# Tuning a minibinder against L-threonylcarbamoyladenylate synthase

The target is L-threonylcarbamoyladenylate synthase from Actinomycetota: METINLSKNQEKAIQRSAETLLSGGIVIFPTDTVYGIGALPTFPSAIKQIFKLKNRPTSMPLPLLLSEAKQISSVSSYRSQTMDQLTEMFWPGPLTLIVPDVMPAISKSLNGQETIAVRCPNHDFVRELVTRTGPVATTSANLHGQPTALTLAEIVKSFEAVELGIDDGECDHGTASTILDLAKPYPEILRKGPISAIQISQILEKQNSG

The starting design is a 76-residue minibinder: MEIRGRYNVIVIKMRDEDGRAYFQVFLYDKKRKVLAASPLVEYSPLYRVYAEEASEEEFRRAGERVADEYERRYLN

Predicted starting complex, target first:
Amino acid sequence: METINLSKNQEKAIQRSAETLLSGGIVIFPTDTVYGIGALPTFPSAIKQIFKLKNRPTSMPLPLLLSEAKQISSVSSYRSQTMDQLTEMFWPGPLTLIVPDVMPAISKSLNGQETIAVRCPNHDFVRELVTRTGPVATTSANLHGQPTALTLAEIVKSFEAVELGIDDGECDHGTASTILDLAKPYPEILRKGPISAIQISQILEKQNSG
Amino acid sequence: MEIRGRYNVIVIKMRDEDGRAYFQVFLYDKKRKVLAASPLVEYSPLYRVYAEEASEEEFRRAGERVADEYERRYLN
């Protein structure tokens, strides 16, 4: 694995990660919570390789990291004023949205997922990377069922075949996001997090009053 | 859904501490442009509609309970 220190070589880290992803490669990189392993969903072979490297069941969905709300349109045809207002208010930040109407090519690459979890993390490296590449399918950089490692050096031991790793020291900085499912007849909070039901209800009111 | 010509009923599905699915019922006061009694609603199961009992009528009944409490505490 080639490794790049993020704090010493920020532009090189971003550019090499973008080049690797756009070539259909896999990158291990820091996020706002833990180190992630990611690939572009437009490369089905890279997605398949992530499941293989992690020993992850293909039935487990992969979420996508976005740089901004308008990137949703590259992975889903779902449209709602509610979604637009939620992302305007809470992104970048600790809100994950589950949306329906996944684009057929994306669904096929992600083992037939009919809904997709999307988030725009408050993390400068991730947002700049995803701005250059488009949405990145990402999961924690650990073997399925194993504890999450805090450093790239520990992660490398399990993922030596991965082409590129971006090192930012210890990476365990965030509270898990609130997960809000919009793919149901009523919005559903699947995971409590920093964005409360009260804050969400205030946005839902704006749609109903229109 | 509107009640009393004043409030919009808002529902969000969640799970309680025992994992049971329910709908939390909120009201928006269209006259004052604020959520009505939101903190009391969030902490009290009296304003929940459990998923096995959910219907438009049950959401309206829970909304009426929220409105009663809100008007008693904040609009007298």

The site on the target has two parts: a loop running into a strand, from Y186 to I189, and a helical stretch from A197 to E205. The binder's first strand pairs with the former through backbone hydrogen bonds, while binder side chains including I10, I12 and F26 rest against the helix.

All structures and outcomes here are computed rather than measured, so read each effect on binding as an informed guess.

## Round 1: V11R

Does V11R make a stronger or weaker binder? Far weaker, according to the prediction.

V11, on the binder's first strand, sits against the target's Y186. With arginine there, the binder can no longer be placed reliably on the target. A long, charged side chain probably fits poorly where a compact, nonpolar one meets the aromatic ring. Valine stays.

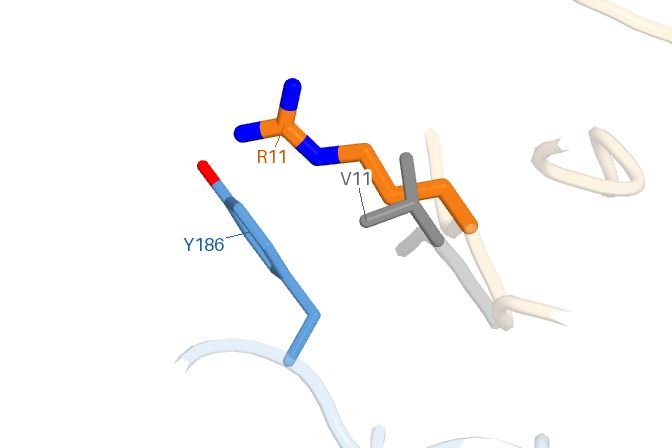
V11R beside the target's Y186, with the old side chain in gray, the new one in orange and the target in blue. The close-ups each come from a single predicted structure, whose polar contacts are dashed; the discussion ignores those that don't recur across predictions.

## Round 2: M14V

Would you expect M14V to help the binder engage the target? No, it is predicted to hinder engagement.

Farther along the first strand, M14 touches both I189 on the target's strand and A197 on its helix. Valine keeps only I189, apparently being too short to span the two parts of the site. The edit is dropped.

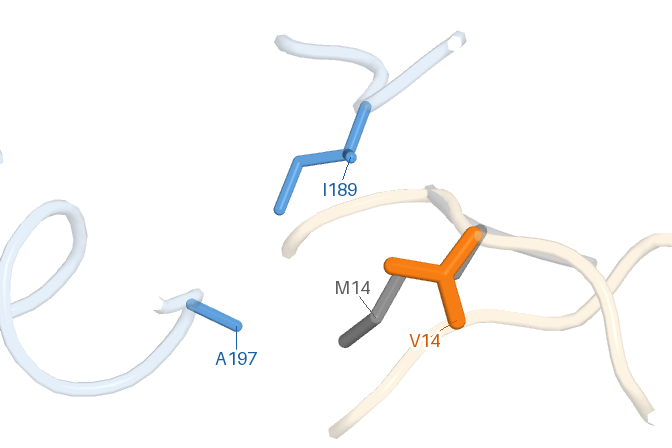
M14V with the target's I189 and A197.

## Round 3: F26L

Does F26L raise affinity, lower it or leave it alone? It lowers predicted affinity.

From the binder's second strand, F26 covers A197, I198 and S201 on the target helix. Leucine only grazes A197 and S201, and the binder's I10 also loses contact with the target's L204. Both side chains are hydrophobic, so the ring's breadth and reach are likely what matter. F26 is retained.

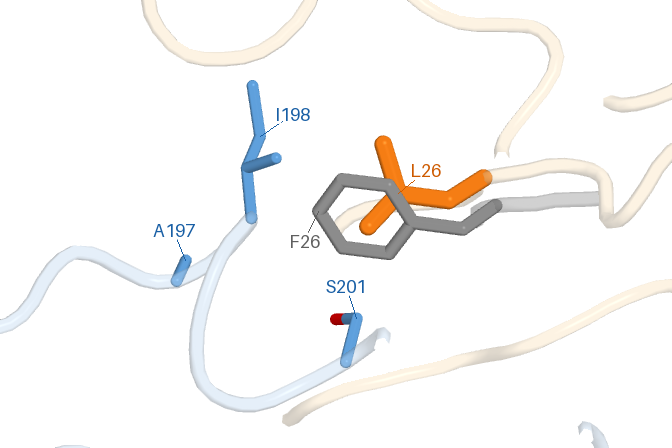
F26L facing the target's A197, I198 and S201.

## Round 4: K13L

Which binds more strongly, the K13L variant or the best design so far? The prediction favors the best design so far, still the starting sequence.

K13, in the first strand, makes backbone hydrogen bonds to the target's P187 and I189 and lies against E188. Leucine preserves all of this. Elsewhere, binder E42 gains contact with target A197, while binder F59 loses target Y186. A plausible cost is the loss of positive charge beside acidic E188.

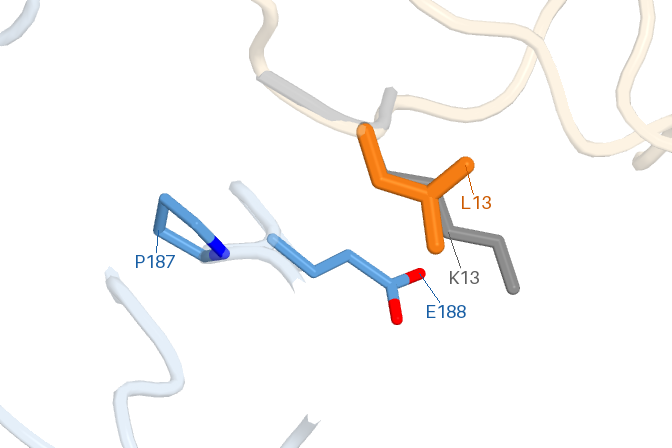
K13L alongside the target's P187 and E188.

## Round 5: K13N

With K13N, would you call the binder stronger or weaker? It is predicted to be much weaker.

Where lysine supports pairing with the target's P187 and I189, asparagine yields no dependable bound arrangement. It is short, uncharged and generally ill-suited to strands, any of which might contribute. Lysine remains.

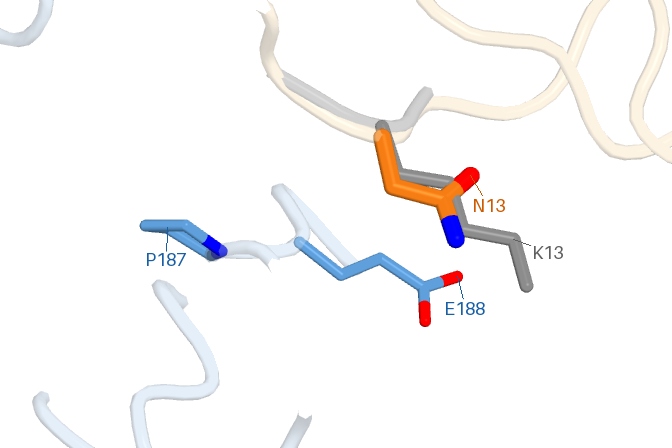
K13N near the target's P187 and E188.

## Round 6: R15Q

Should R15Q improve engagement? No, modelled engagement seems unaffected.

R15, also in the first strand, only brushes the target's E188 and K192, and glutamine makes no lasting contact. There seems to be little here to lose, and the design keeps arginine.

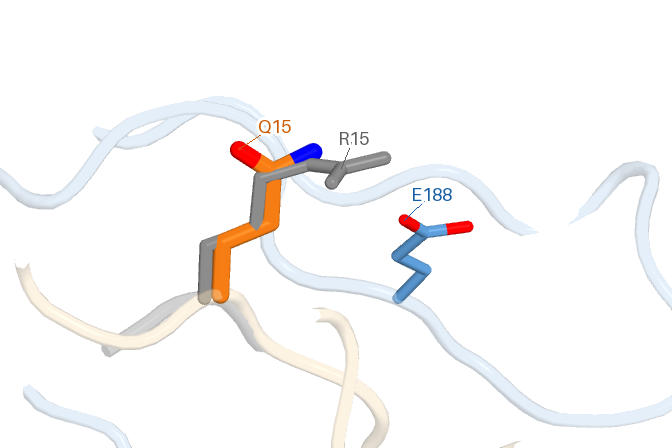
R15Q with the target's E188.

## Round 7: P39R

Is P39R affinity-enhancing, affinity-reducing or neutral? It is predicted to enhance affinity, and it is carried forward.

Position 39, in the binder's first helix, makes only glancing contact with the target's I198 as either proline or arginine. However, L35 on the binder's third strand now settles against I198. Removing proline's backbone constraint may let the neighboring residues fit better.

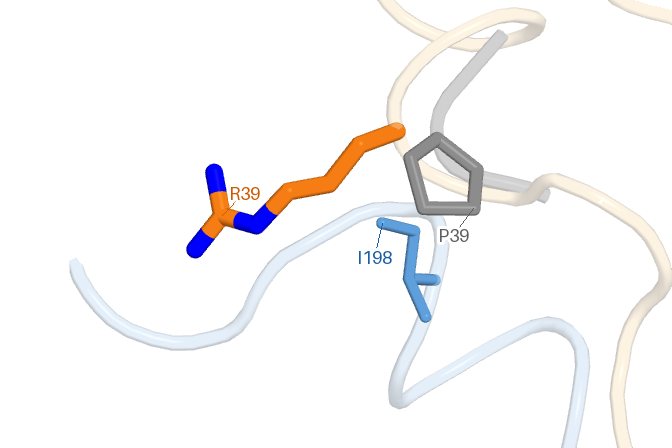
P39R near the target's I198.

## Round 8: I10N

How does I10N rank against the best design so far? Their predicted binding looks equivalent.

In the first strand, I10 lies against the target's S201, L204 and E205. Asparagine trades that packing for a hydrogen bond to E205. Binder L35 and S38 also lose target I198, and a salt bridge that binder R15 now makes with target E188 disappears. The hydrogen bond may offset these losses, but with no gain, I10 stays.

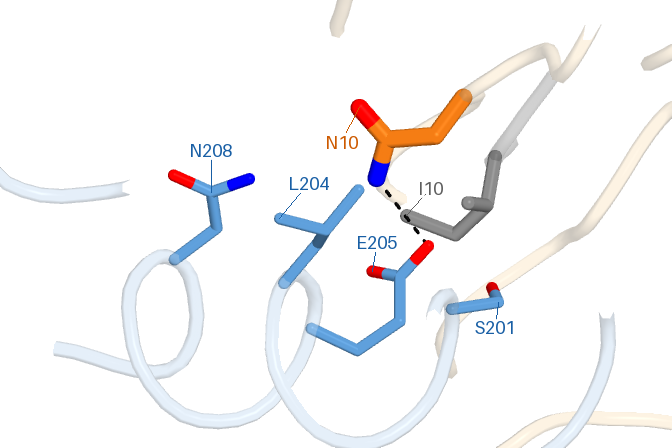
I10N among the target's S201, L204, E205 and N208.

## Round 9: M14F

Would M14F strengthen or weaken binding? It weakens computed binding, so methionine is kept.

Phenylalanine retains methionine's contacts with the target's I189 and A197 and adds K192, so the contacts alone don't explain the decline. Taken with M14V, it suggests that this spot needs both reach and flexibility.

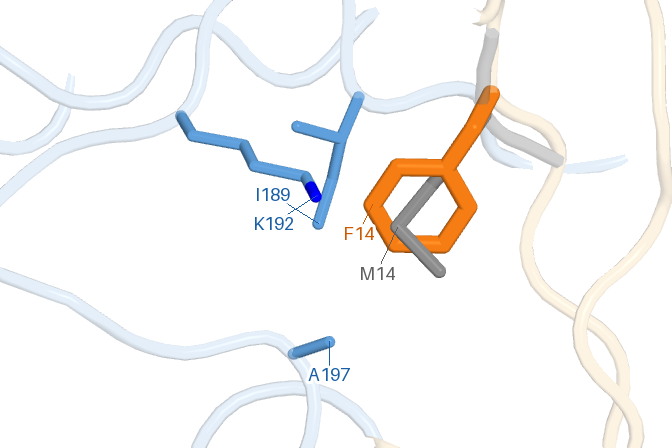
M14F with the target's I189, K192 and A197.

## Round 10: K13Y

Is K13Y likely to help the binder hold its target? No, it is predicted to hinder binding severely.

Lysine's backbone pairing and contact with the target's E188 give way to a complex too uncertain to interpret. A bulky, neutral ring may be a poor substitute for a flexible, positive chain. The edit is set aside.

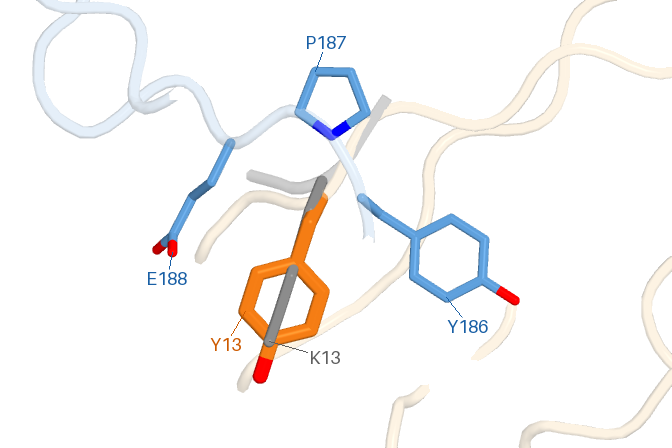
K13Y beside the target's Y186, P187 and E188.

## Round 11: R15Q

With P39R in place, does R15Q increase affinity, reduce it or neither? Neither: predicted affinity is about the same.

This time arginine has a salt bridge with the target's E188 to give up, and glutamine again finds no stable partner. The bridge seems to add little, as is common when water competes for charged groups. R15 stays.

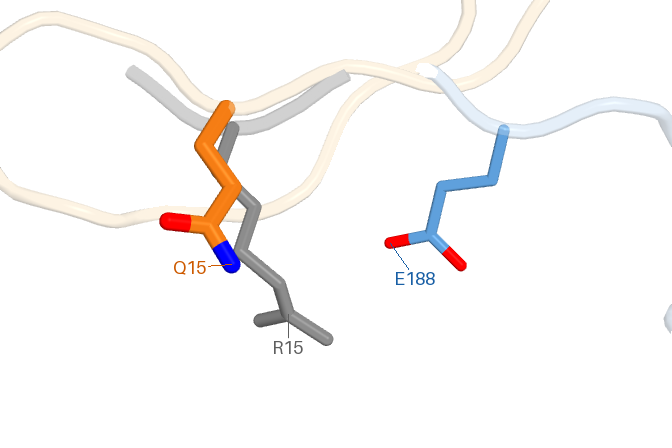
R15Q and the target's E188.

## Round 12: Y43E

Which holds the target more tightly, the Y43E variant or the best design so far? The variant is modelled as stronger, so Y43E joins P39R.

Position 43 is in the binder's first helix, and neither tyrosine nor glutamate touches the target consistently. Contacts offer no explanation. One possibility is that E43 stabilizes the helix by attracting the binder's own R39, about a turn away.

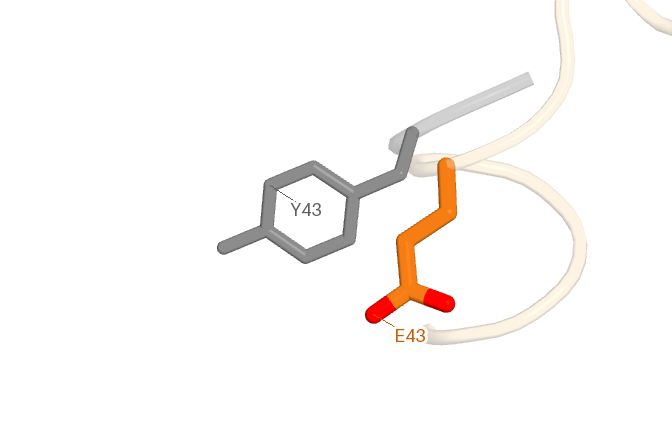
Y43E, with no target residue close enough to draw.

## Round 13: K31E

Does K31E give a stronger or weaker binder? Neither; the prediction is comparable to before.

K31 sits in a binder loop with no sustained target contact, and the same holds for glutamate. That probably explains why reversing the charge matters so little. The edit is not kept.

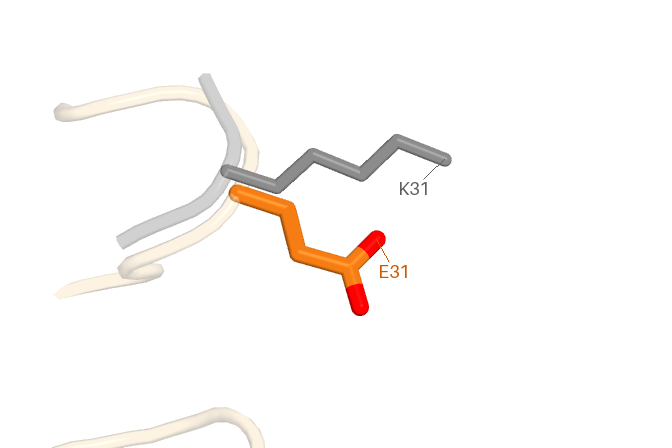
K31E, with no target residue within drawing range.

## Round 14: K13Y

Would K13Y aid engagement on top of P39R + Y43E? No, predicted binding is far worse, and lysine stays.

Here tyrosine keeps the backbone bonds to the target's P187 and I189 and the contact with E188. Binder I12 even gains contacts with target A197, S201 and L204. None of that accounts for the drop, though the missing positive charge might.

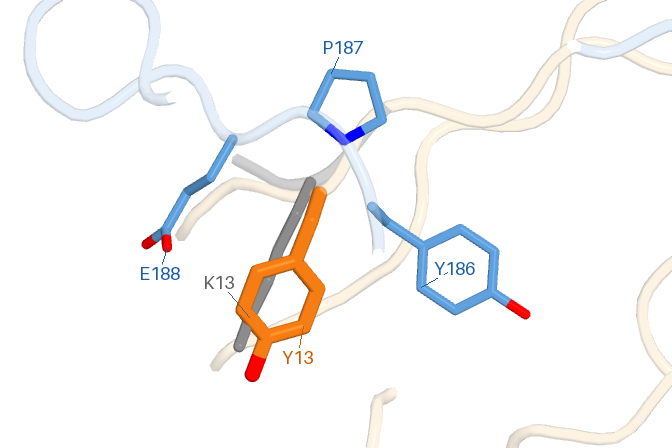
K13Y with the target's Y186, P187 and E188.

## Round 15: S38P

Would you class S38P as enhancing, reducing or neutral for affinity? Enhancing, by prediction, and it becomes part of the best design so far.

In the binder's first helix, both serine and proline rest on the target's I198. Proline's nonpolar ring may suit isoleucine better than a hydroxyl does, and its rigidity could steady the start of the helix. Removing proline next door also helps, so its value seems to depend on exact placement.

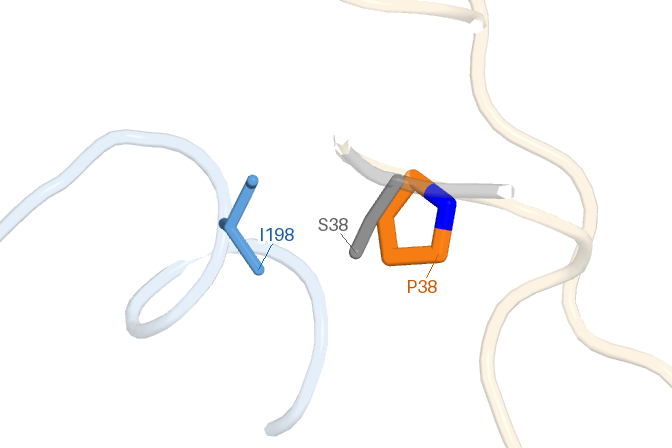
S38P against the target's I198.

## Round 16: K13H

Between the K13H variant and the best design so far, which binds better? The best design so far has the stronger predicted binding and is retained.

Histidine keeps lysine's backbone bonds and its packing with the target's E188, and adds a hydrogen bond to E188. Histidine is mostly uncharged at neutral pH, so that bond may not replace lysine's electrostatic attraction.

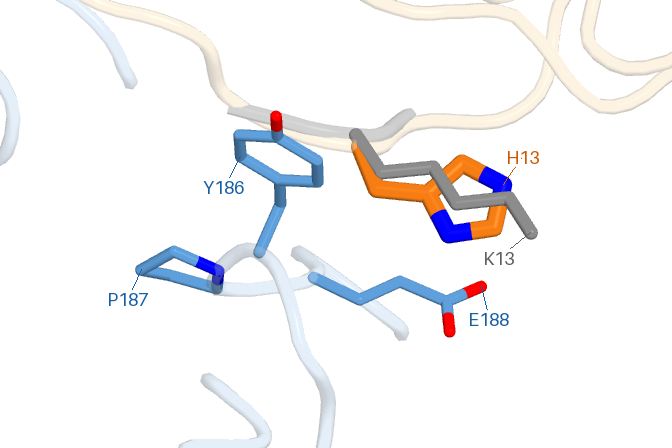
K13H next to the target's Y186, P187 and E188.

## What this target wants from a binder

The best design overall carries S38P + P39R + Y43E. It ranks far above the start in predicted binding and has a confidently modelled interface.

Its sequence is: MEIRGRYNVIVIKMRDEDGRAYFQVFLYDKKRKVLAAPRLVEESPLYRVYAEEASEEEFRRAGERVADEYERRYLN

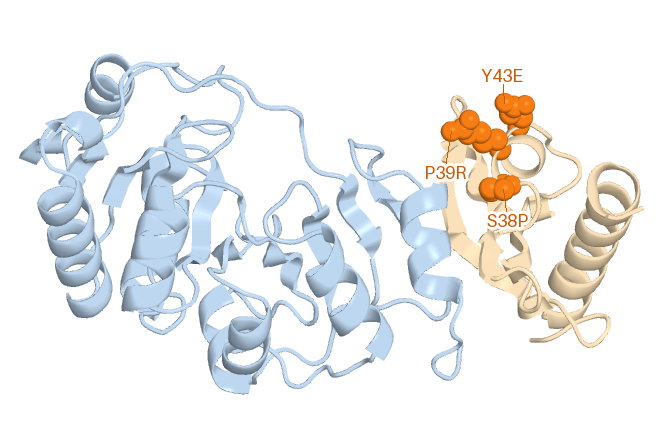
The final complex, with the target in pale blue, the binder in pale orange and the side chains that differ from the start as orange spheres.

The predictions favor a binder strand that pairs with the target's P187 and I189. Along it, they prefer compact valine at 11 against target Y186, flexible methionine at 14 between target I189 and A197, and lysine at 13 beside target E188, probably for its length and charge.

Against the target helix, they favor an aromatic ring at binder position 26 and proline at 38, supported by arginine at 39 and glutamate at 43, whose benefits appear indirect. Binder I12, F23, Y28, L35, E42 and F59 also line the interface, though no edit tests them. Position 10 accepts either nonpolar packing or a hydrogen bond, and R15Q and K31E make little difference.

The predictions argue against arginine at 11, valine or phenylalanine at 14, and leucine at 26. They also disfavor every replacement tried for K13, even those that keep its contacts.